A nanobody against a GAD-like domain from Oscillibacter

The surface our nanobody covers is a mostly helical patch on a GAD-like domain-containing protein from an uncultured Oscillibacter species. It mixes charged and polar side chains with a few aromatic ones. The effects we discuss come from predicted structures rather than measurements, so real binding may differ.

Here is the target: MDLFQSFQRECPAPAALCGKYASVLPPELLNVWRGYGFGTLLDGCLKIINPDEYQDLLWDTYALGDSAIPVFATAFAGLLTWEKGRYLRFVNYQSGTFEDVCAGLKFFWCDLADGVFNDRFLELAQYREAVQTLGPLDFDECFG

And here is the starting nanobody: EVQLVESGGGLVQAGGSLRLSCVASGITLKGHLNAWYRQPPGNERDWVATIVKDNIDYADSVKGRFTVSRDNAKNTLYLQMNSLEPEDTATYYCWDLQEQIWGQGTLVTVSS

Predicted structure:
């Protein structure tokens, strides 16, 4: 599956913002920001987000979060954070838990395309049922 | 089997021009996000430019001097470099997001 064929851009990533994160985020993610911007994948199930818009929430709610950078959001009020320059973690606000997702981003995009995460942090089947019942989300919404 | 191969590097005088090519095999570049990076001697790899569909973006240091293009029929990404400066000396790499692969690099040396 070509993940980015279904990408829907909400807004471009400003050059200043890309510069702010250039030394701390993986180059692959910054290229996604530069080329695609912030927006949605998987018909809205996963969002590529501006960390500045979510950083205060993360710091207020996530005890390990002073070095964590929120880079993705899920349709069910979860965040994926880039931790210690090394790995992604899923912060699950519905259950009050977290779990490590993967080291680096090298395999993240392939695994996402292959459905590895569909019944983990994405809950893709539940997402699709919710969209059929309640309608699609705007970029700043989630199912609760 | 999937490869990106850069070519067109070489020695050029300051103020000169070069055109780099990145030929893809085993994949089709149409619709992909591609990028150019460069690695100056003894330094980290720096972003140069990104292209996807109609969206092209450049690092500030190369705006107005470098142009990215892609010829989908030839499955080839290009970097046209004009008004070259000694600071542009680097190994230049192409990148494909969808396959997450780099090319081997091509060396550009700009002499003063």
């Amino acid at each position: 599956m070509d993940l980015f064929q279904s990408f829907q851009r909400e807004c471009p990533a400003p050059a200043a913002l890309c510069g702010k994160y250039a030394s701390v985020l993986p180059p692959e993610l910054l290229n996604v920001w530069r080329g695609y911007g912030f927006g949605t994948l998987l018909d809205g199930c996963l969002k590529i987000i501006n960390p500045d818009e979510y950083q205060d929430l993360l710091w207020d709610t996530y005890a390990l979060g002073d070095s964590a950078i929120p880079v993705f959001a899920t349709a069910f009020a979860g965040l994926l954070t880039w931790e210690k320059g090394r790995y992604l973690r899923f912060v699950n606000y519905q259950s009050g838990t977290f779990e490590d997702v993967c080291a680096g981003l090298k395999f993240f995009w392939c695994d996402l395309a292959d459905g590895v995460f569909n019944d983990r942090f994405l809950e893709l089947a539940q997402y699709r049922e919710a969209v059929q019942t309640l309608g699609p989300l705007d970029f700043d919404e989630c199912f609760g | 089997e999937v490869q990106l191969v850069e070519s067109g590097g070489g020695l050029v005088q300051a103020g000169g021009s070069l055109r780099l090519s990145c030929v893809a095999s085993g994949i089709t570049l149409k619709g992909h996000l591609n990028a150019w990076y460069r690695q100056p001697p003894g330094n980290e790899r720096d972003w140069v430019a990104t292209i996807v569909k109609d969206n092209i973006d450049y690092a500030d240091s190369v705006k107005g001097r470098f142009t990215v293009s892609r010829d989908n029929a030839k499955n080839t990404l290009y970097l046209q470099m004009n008004s070259l400066e000694p600071e542009d000396t680097a190994t230049y790499y192409c990148w494909d997001l969808q396959e997450q692969i780099w090319g081997q690099g091509t060396l550009v040396t700009v002499s003063s």

We number sequentially along each chain, without an antibody numbering scheme. The binder sits across the target's stretch from P27 to Y36 and also reaches its F4 and W109. Each variant is built on the running best and compared with it.

We begin with T50->S in the binder's CDR2, where threonine hydrogen-bonds to the target's N31. Our calculations indicate that this disfavors complex formation. The model cannot place the variant reliably. Serine keeps the hydroxyl, so the missing methyl probably helps fill space or orient that bond.

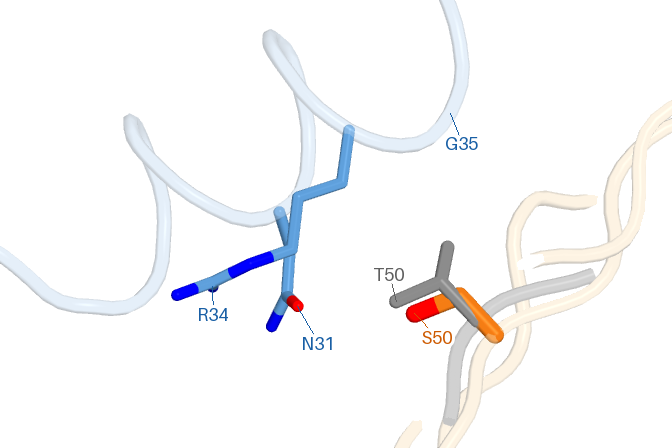
T50->S overlaid on the earlier pose near target N31, R34 and G35, with the old side chain gray, the new one orange and target residues blue. In every panel, a dashed line is a polar contact in that particular model; some don't hold up in repeat predictions, and the text doesn't count them.

Next is W95->R in CDR3, where tryptophan rests against the target's E28. With this substitution, predicted affinity decreases, and no convincing arrangement emerges. Arginine could in principle pair with glutamate, but the broad, rigid ring seems to matter more.

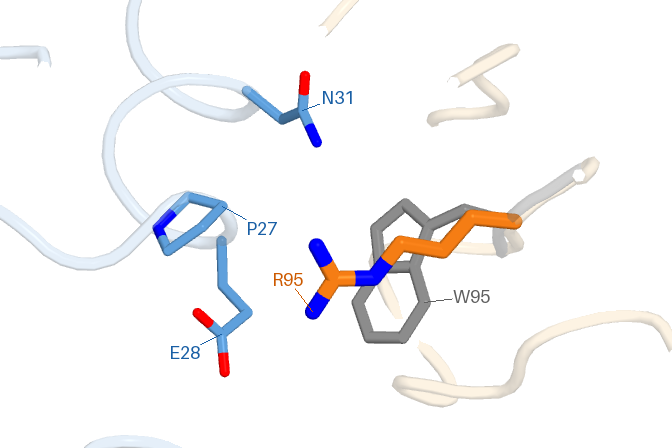
W95->R overlaid on the earlier pose near target P27, E28 and N31.

Now consider D57->P in CDR2, where aspartate only grazes the target's R34. Here the model expects binding to rise. Proline lies against R34, perhaps offering more surface to the arginine's long stem. We carry it forward.

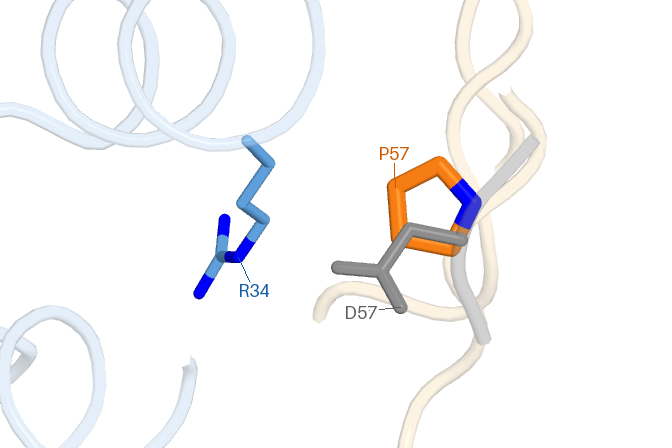
D57->P beside target R34.

In CDR3, L97->F replaces a leucine touching the target's F4, V32 and Y36. Placed in the running best, it is predicted to favor binding. Phenylalanine keeps F4 and V32 and trades Y36 for W109, while the binder's L33 loses touch with target G35. The ring plausibly suits these hydrophobic neighbors, and it stays.

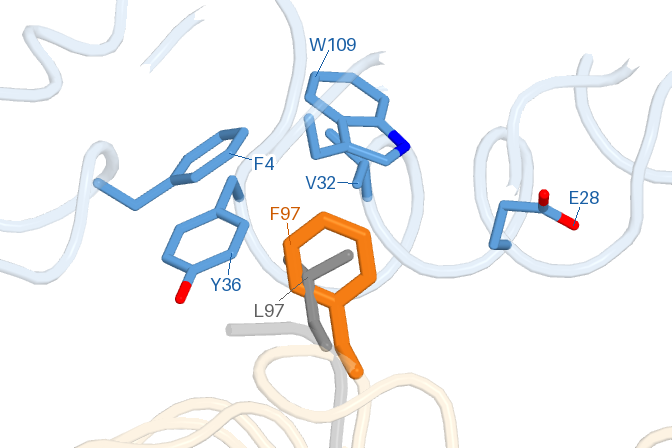
L97->F among target F4, E28, V32, Y36 and W109.

V52->L changes a CDR2 valine lying against the target's G35 and Y36. So here's the deal with this variant: it is predicted to bind far worse. The model finds no dependable pose, which suggests little room for a longer side chain so close to the helix.

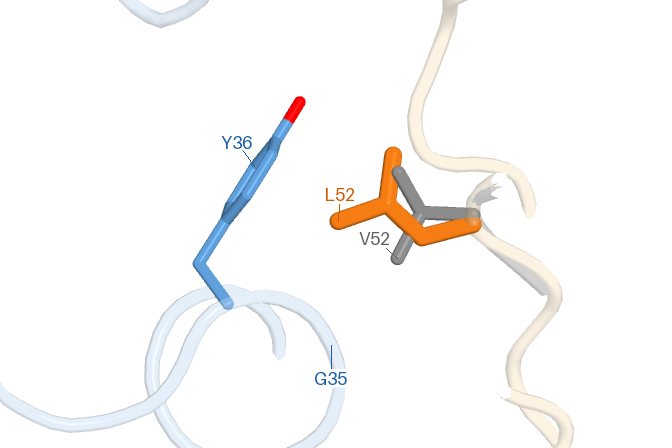
V52->L overlaid on the earlier pose near target G35 and Y36.

Nearby, N55->I replaces an asparagine that hydrogen-bonds to the backbone of target R34 and G35. If we introduce it, we expect looser binding. Isoleucine merely brushes R9, R34 and G35, and its branched hydrocarbon probably covers backbone groups it cannot bond to.

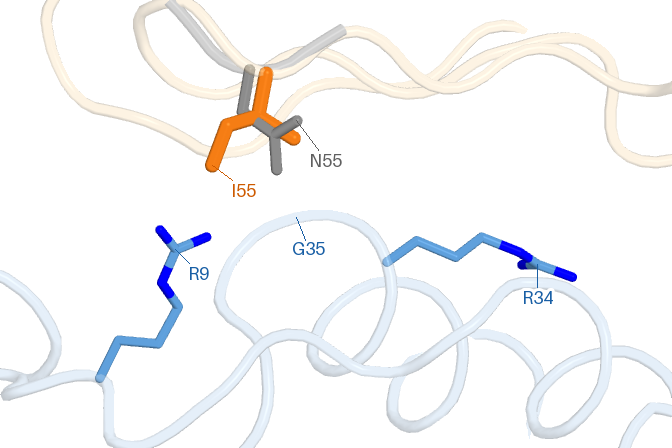
N55->I near target R9, R34 and G35.

G31->T/P57->Q/Q100->N changes every CDR at once. The binder's G31 skims target D2 and Y36, P57 leans on R34, and Q100 now only brushes E28, K106 and W109. Our calculations indicate that the combination favors complex formation. T31 adds a faint contact with target Q5, Q57 stays against R34, and N100 just reaches K106. The binder's T50 also settles against R34. We cannot credit any single substitution, and all three go forward.

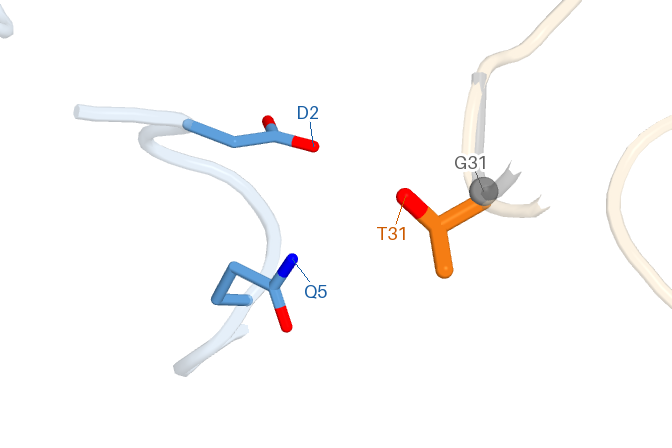
G31->T near target D2 and Q5.

Then comes N55->Y/F97->Y/N100->V. The binder's N55 bonds to the backbone of target R34 and G35, F97 touches F4, E28, V32 and W109, and N100 grazes K106. With these together, predicted affinity drops sharply, and the model cannot settle on a complex. Added bulk or lost hydrogen bonds could be responsible, but this variant cannot separate them.

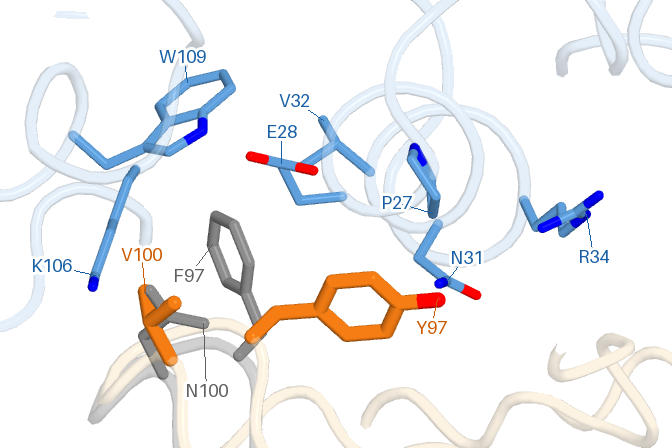
F97->Y and N100->V overlaid on the earlier pose near target P27, E28, N31, V32, R34, K106 and W109.

A35->I alters a CDR1 alanine that makes only slight contact with the target's N31. The model expects binding to fall steeply, and offers no trustworthy pose. A light contact need not mean spare room: isoleucine may crowd N31 or the binder residues around it.

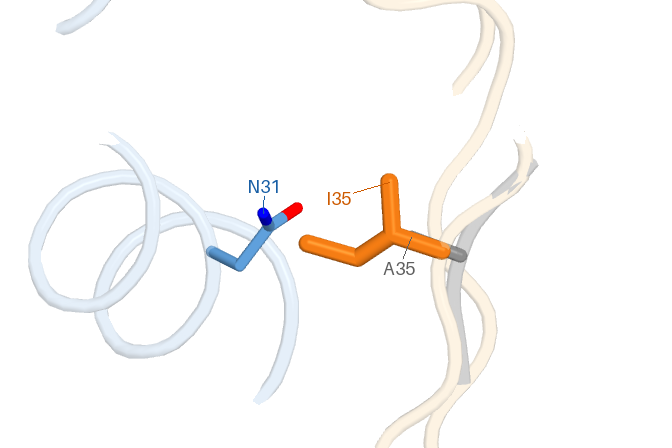
A35->I overlaid on the earlier pose near target N31.

Now we take F97->Y alone, at the ring touching target F4, E28, V32 and W109. In the running best, it appears strongly unfavorable to predicted binding, with no reliable placement. The extra hydroxyl probably does not fit, or is buried without a partner. It could by itself account for the result of the triple variant that contained it.

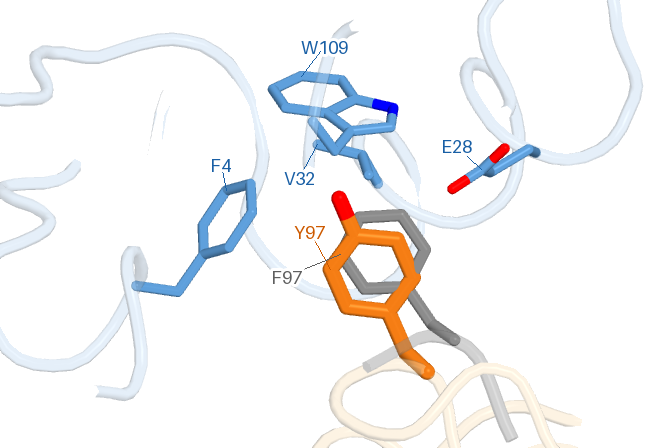
F97->Y among target F4, E28, V32 and W109.

Q57->E puts a charge on the binder side chain resting against target R34. The story here is that the variant is predicted to bind about the same. Glutamate lies against R34 as glutamine did, so shape seems to count for more than charge. We keep glutamine.

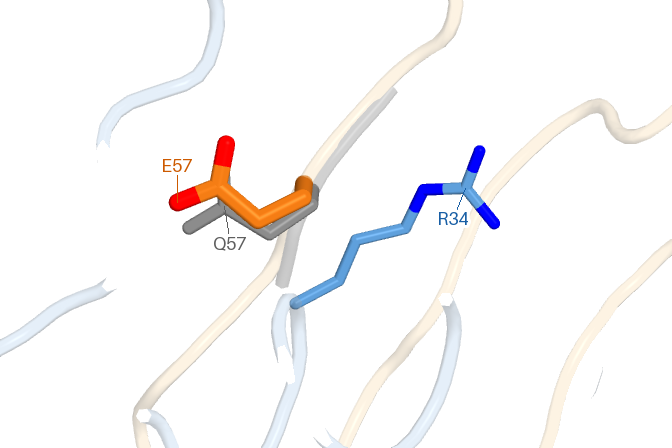
Q57->E beside target R34.

L33->A shortens the CDR1 leucine that contacts the target's N31 and Y36. If we introduce it, the prediction is much looser binding. The pose becomes uncertain, likely because alanine leaves a gap in the middle of the interface.

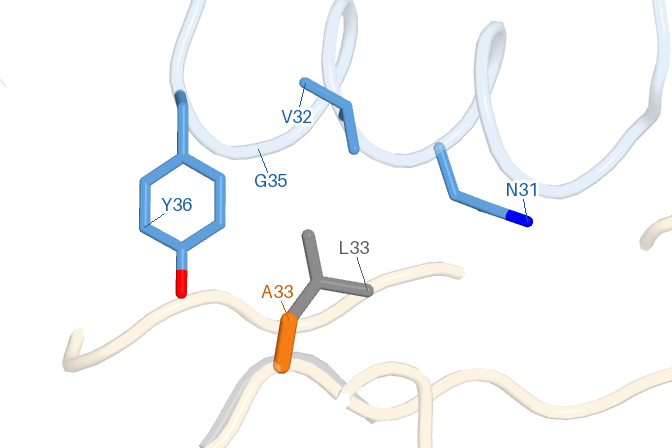
L33->A overlaid on the earlier pose near target N31, V32, G35 and Y36.

With V52->S we return to the binder valine against target G35 and Y36. Our calculations indicate that this favors complex formation. Serine touches G35 and hydrogen-bonds to its backbone, while the binder's N55 gives up its own bond there. The binder's L33 regains G35, and Q57 now meets target A15 and bonds to the backbone of A13. A small polar residue probably lets the loop sit closer, which also fits the leucine result. Serine joins the running best.

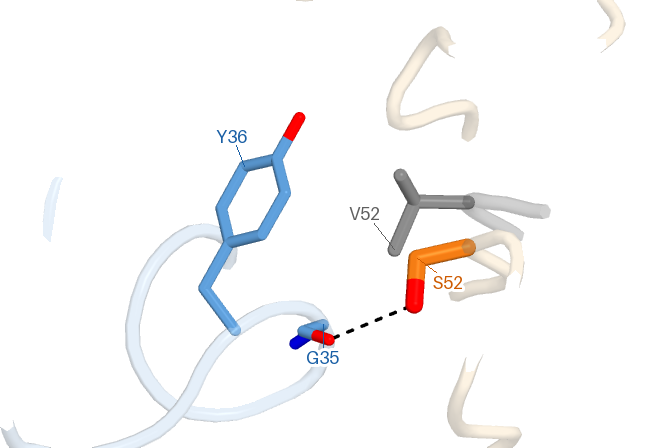
V52->S beside target G35 and Y36.

Q57->I replaces that glutamine, with its bond to the target's A13 backbone and its contacts with A15 and R34. In this case, affinity will probably decrease. Isoleucine retains only R34, presumably lacking the reach and the polar tip to engage the rest.

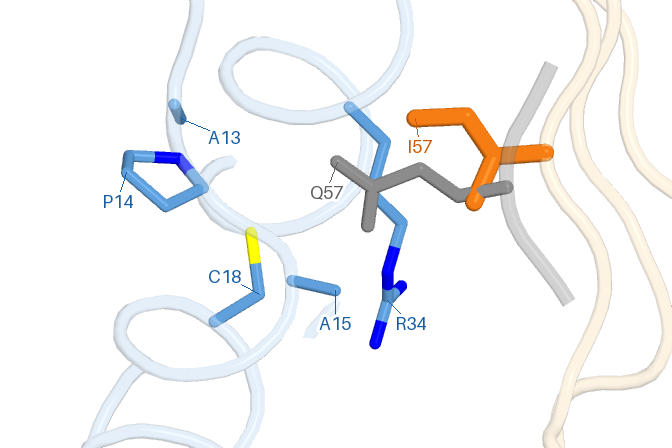
Q57->I near target A13, P14, A15, C18 and R34.

N55->G removes a binder side chain that now bonds to the backbone of target R34 and touches G35. The model expects binding to hold. Glycine's own backbone bonds to that of G35, and the backbone of the binder's D54 bonds to target R9. These may compensate in a way isoleucine did not. The running best keeps asparagine.

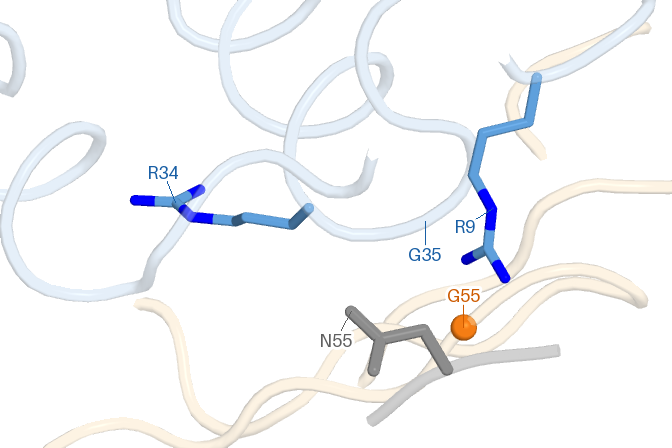
N55->G near target R9, R34 and G35.

Q57->D restores the starting residue in place of the glutamine spanning target A13, A15 and R34. In the running best, it is predicted to be unfavorable to binding. Aspartate scarcely reaches R34 and loses the others. It seems too short, despite its complementary charge.

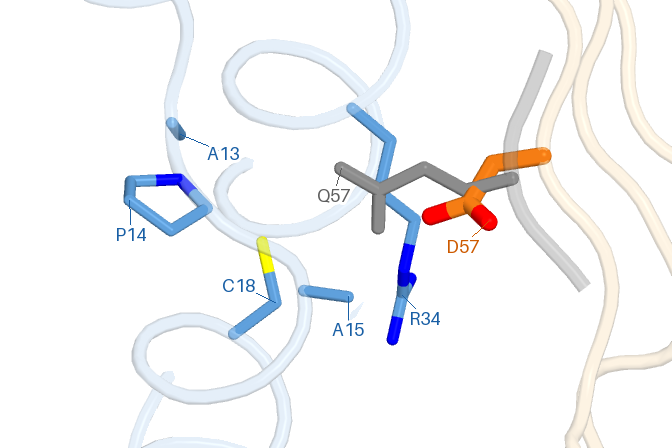
Q57->D near target A13, P14, A15, C18 and R34.

L33->F enlarges the binder leucine lying against target N31, G35 and Y36. What we get is a variant predicted to bind far worse, without a credible pose. Together with the alanine result, this suggests a space closely matched to leucine.

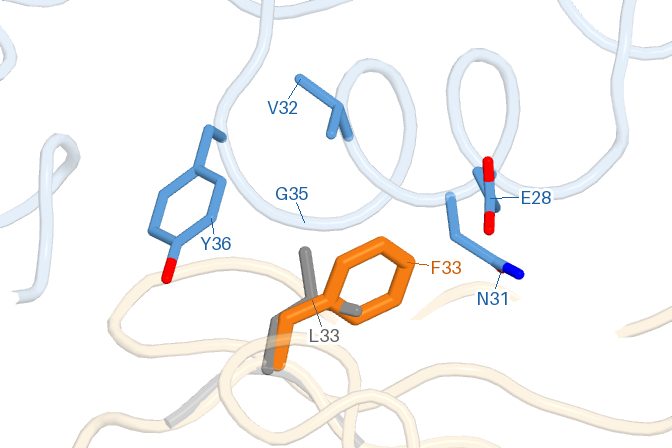
L33->F overlaid on the earlier pose near target E28, N31, V32, G35 and Y36.

F97->L puts leucine back where the binder's ring touches target F4, V32 and W109. If we introduce it, we expect steady binding. Leucine keeps F4 and V32 and exchanges W109 for E28. Elsewhere, the binder's S52 meets target Y36, and N100 bonds to E28 and the K106 backbone. These gains may offset the lost ring, so phenylalanine's earlier advantage seems to depend on its surroundings. We retain F97.

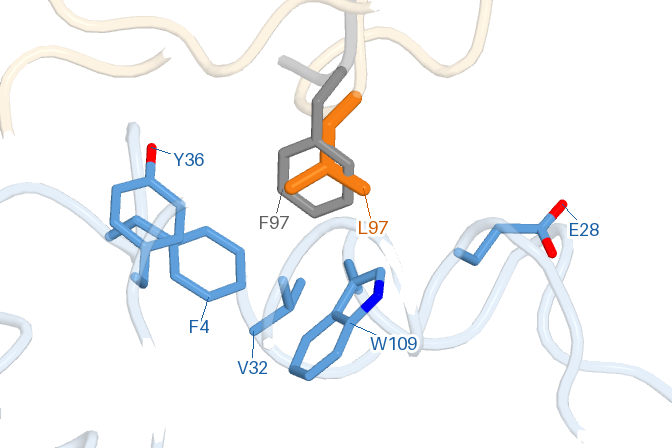
F97->L among target F4, E28, V32, Y36 and W109.

The overall best therefore carries G31->T/V52->S/D57->Q/L97->F/Q100->N. It is predicted to bind far better than the start, and the model is confident in its interface.

Here is its sequence: EVQLVESGGGLVQAGGSLRLSCVASGITLKTHLNAWYRQPPGNERDWVATISKDNIQYADSVKGRFTVSRDNAKNTLYLQMNSLEPEDTATYYCWDFQENIWGQGTLVTVSS

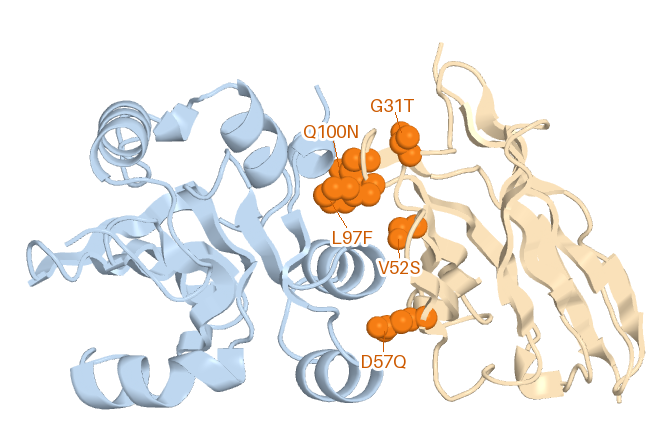
The final complex, with the target pale blue, the binder pale orange and side chains that differ from the start as orange spheres.

So what does this target want? The predictions favor a close fit along its helix from E28 to Y36. On the binder, that means leucine at 33, threonine bonding to target N31 from 50, tryptophan over target E28 at 95, and a small residue at 35. The binder's Y37, W47 and Q98 were never varied, but they engage target N31, R34, and D2 and Y36, respectively.

In CDR2, the predictions favor hydrogen bonds to the target's backbone: serine at 52, asparagine or glycine at 55, and a long polar glutamine at 57. Against target F4 and V32, binder position 97 does well with phenylalanine or, in the final setting, leucine. The predictions argue against added bulk at binder positions 33, 35 and 52, trimming 33 or 50, isoleucine at 55, isoleucine or aspartate at 57, arginine at 95, and a hydroxyl on the ring at 97.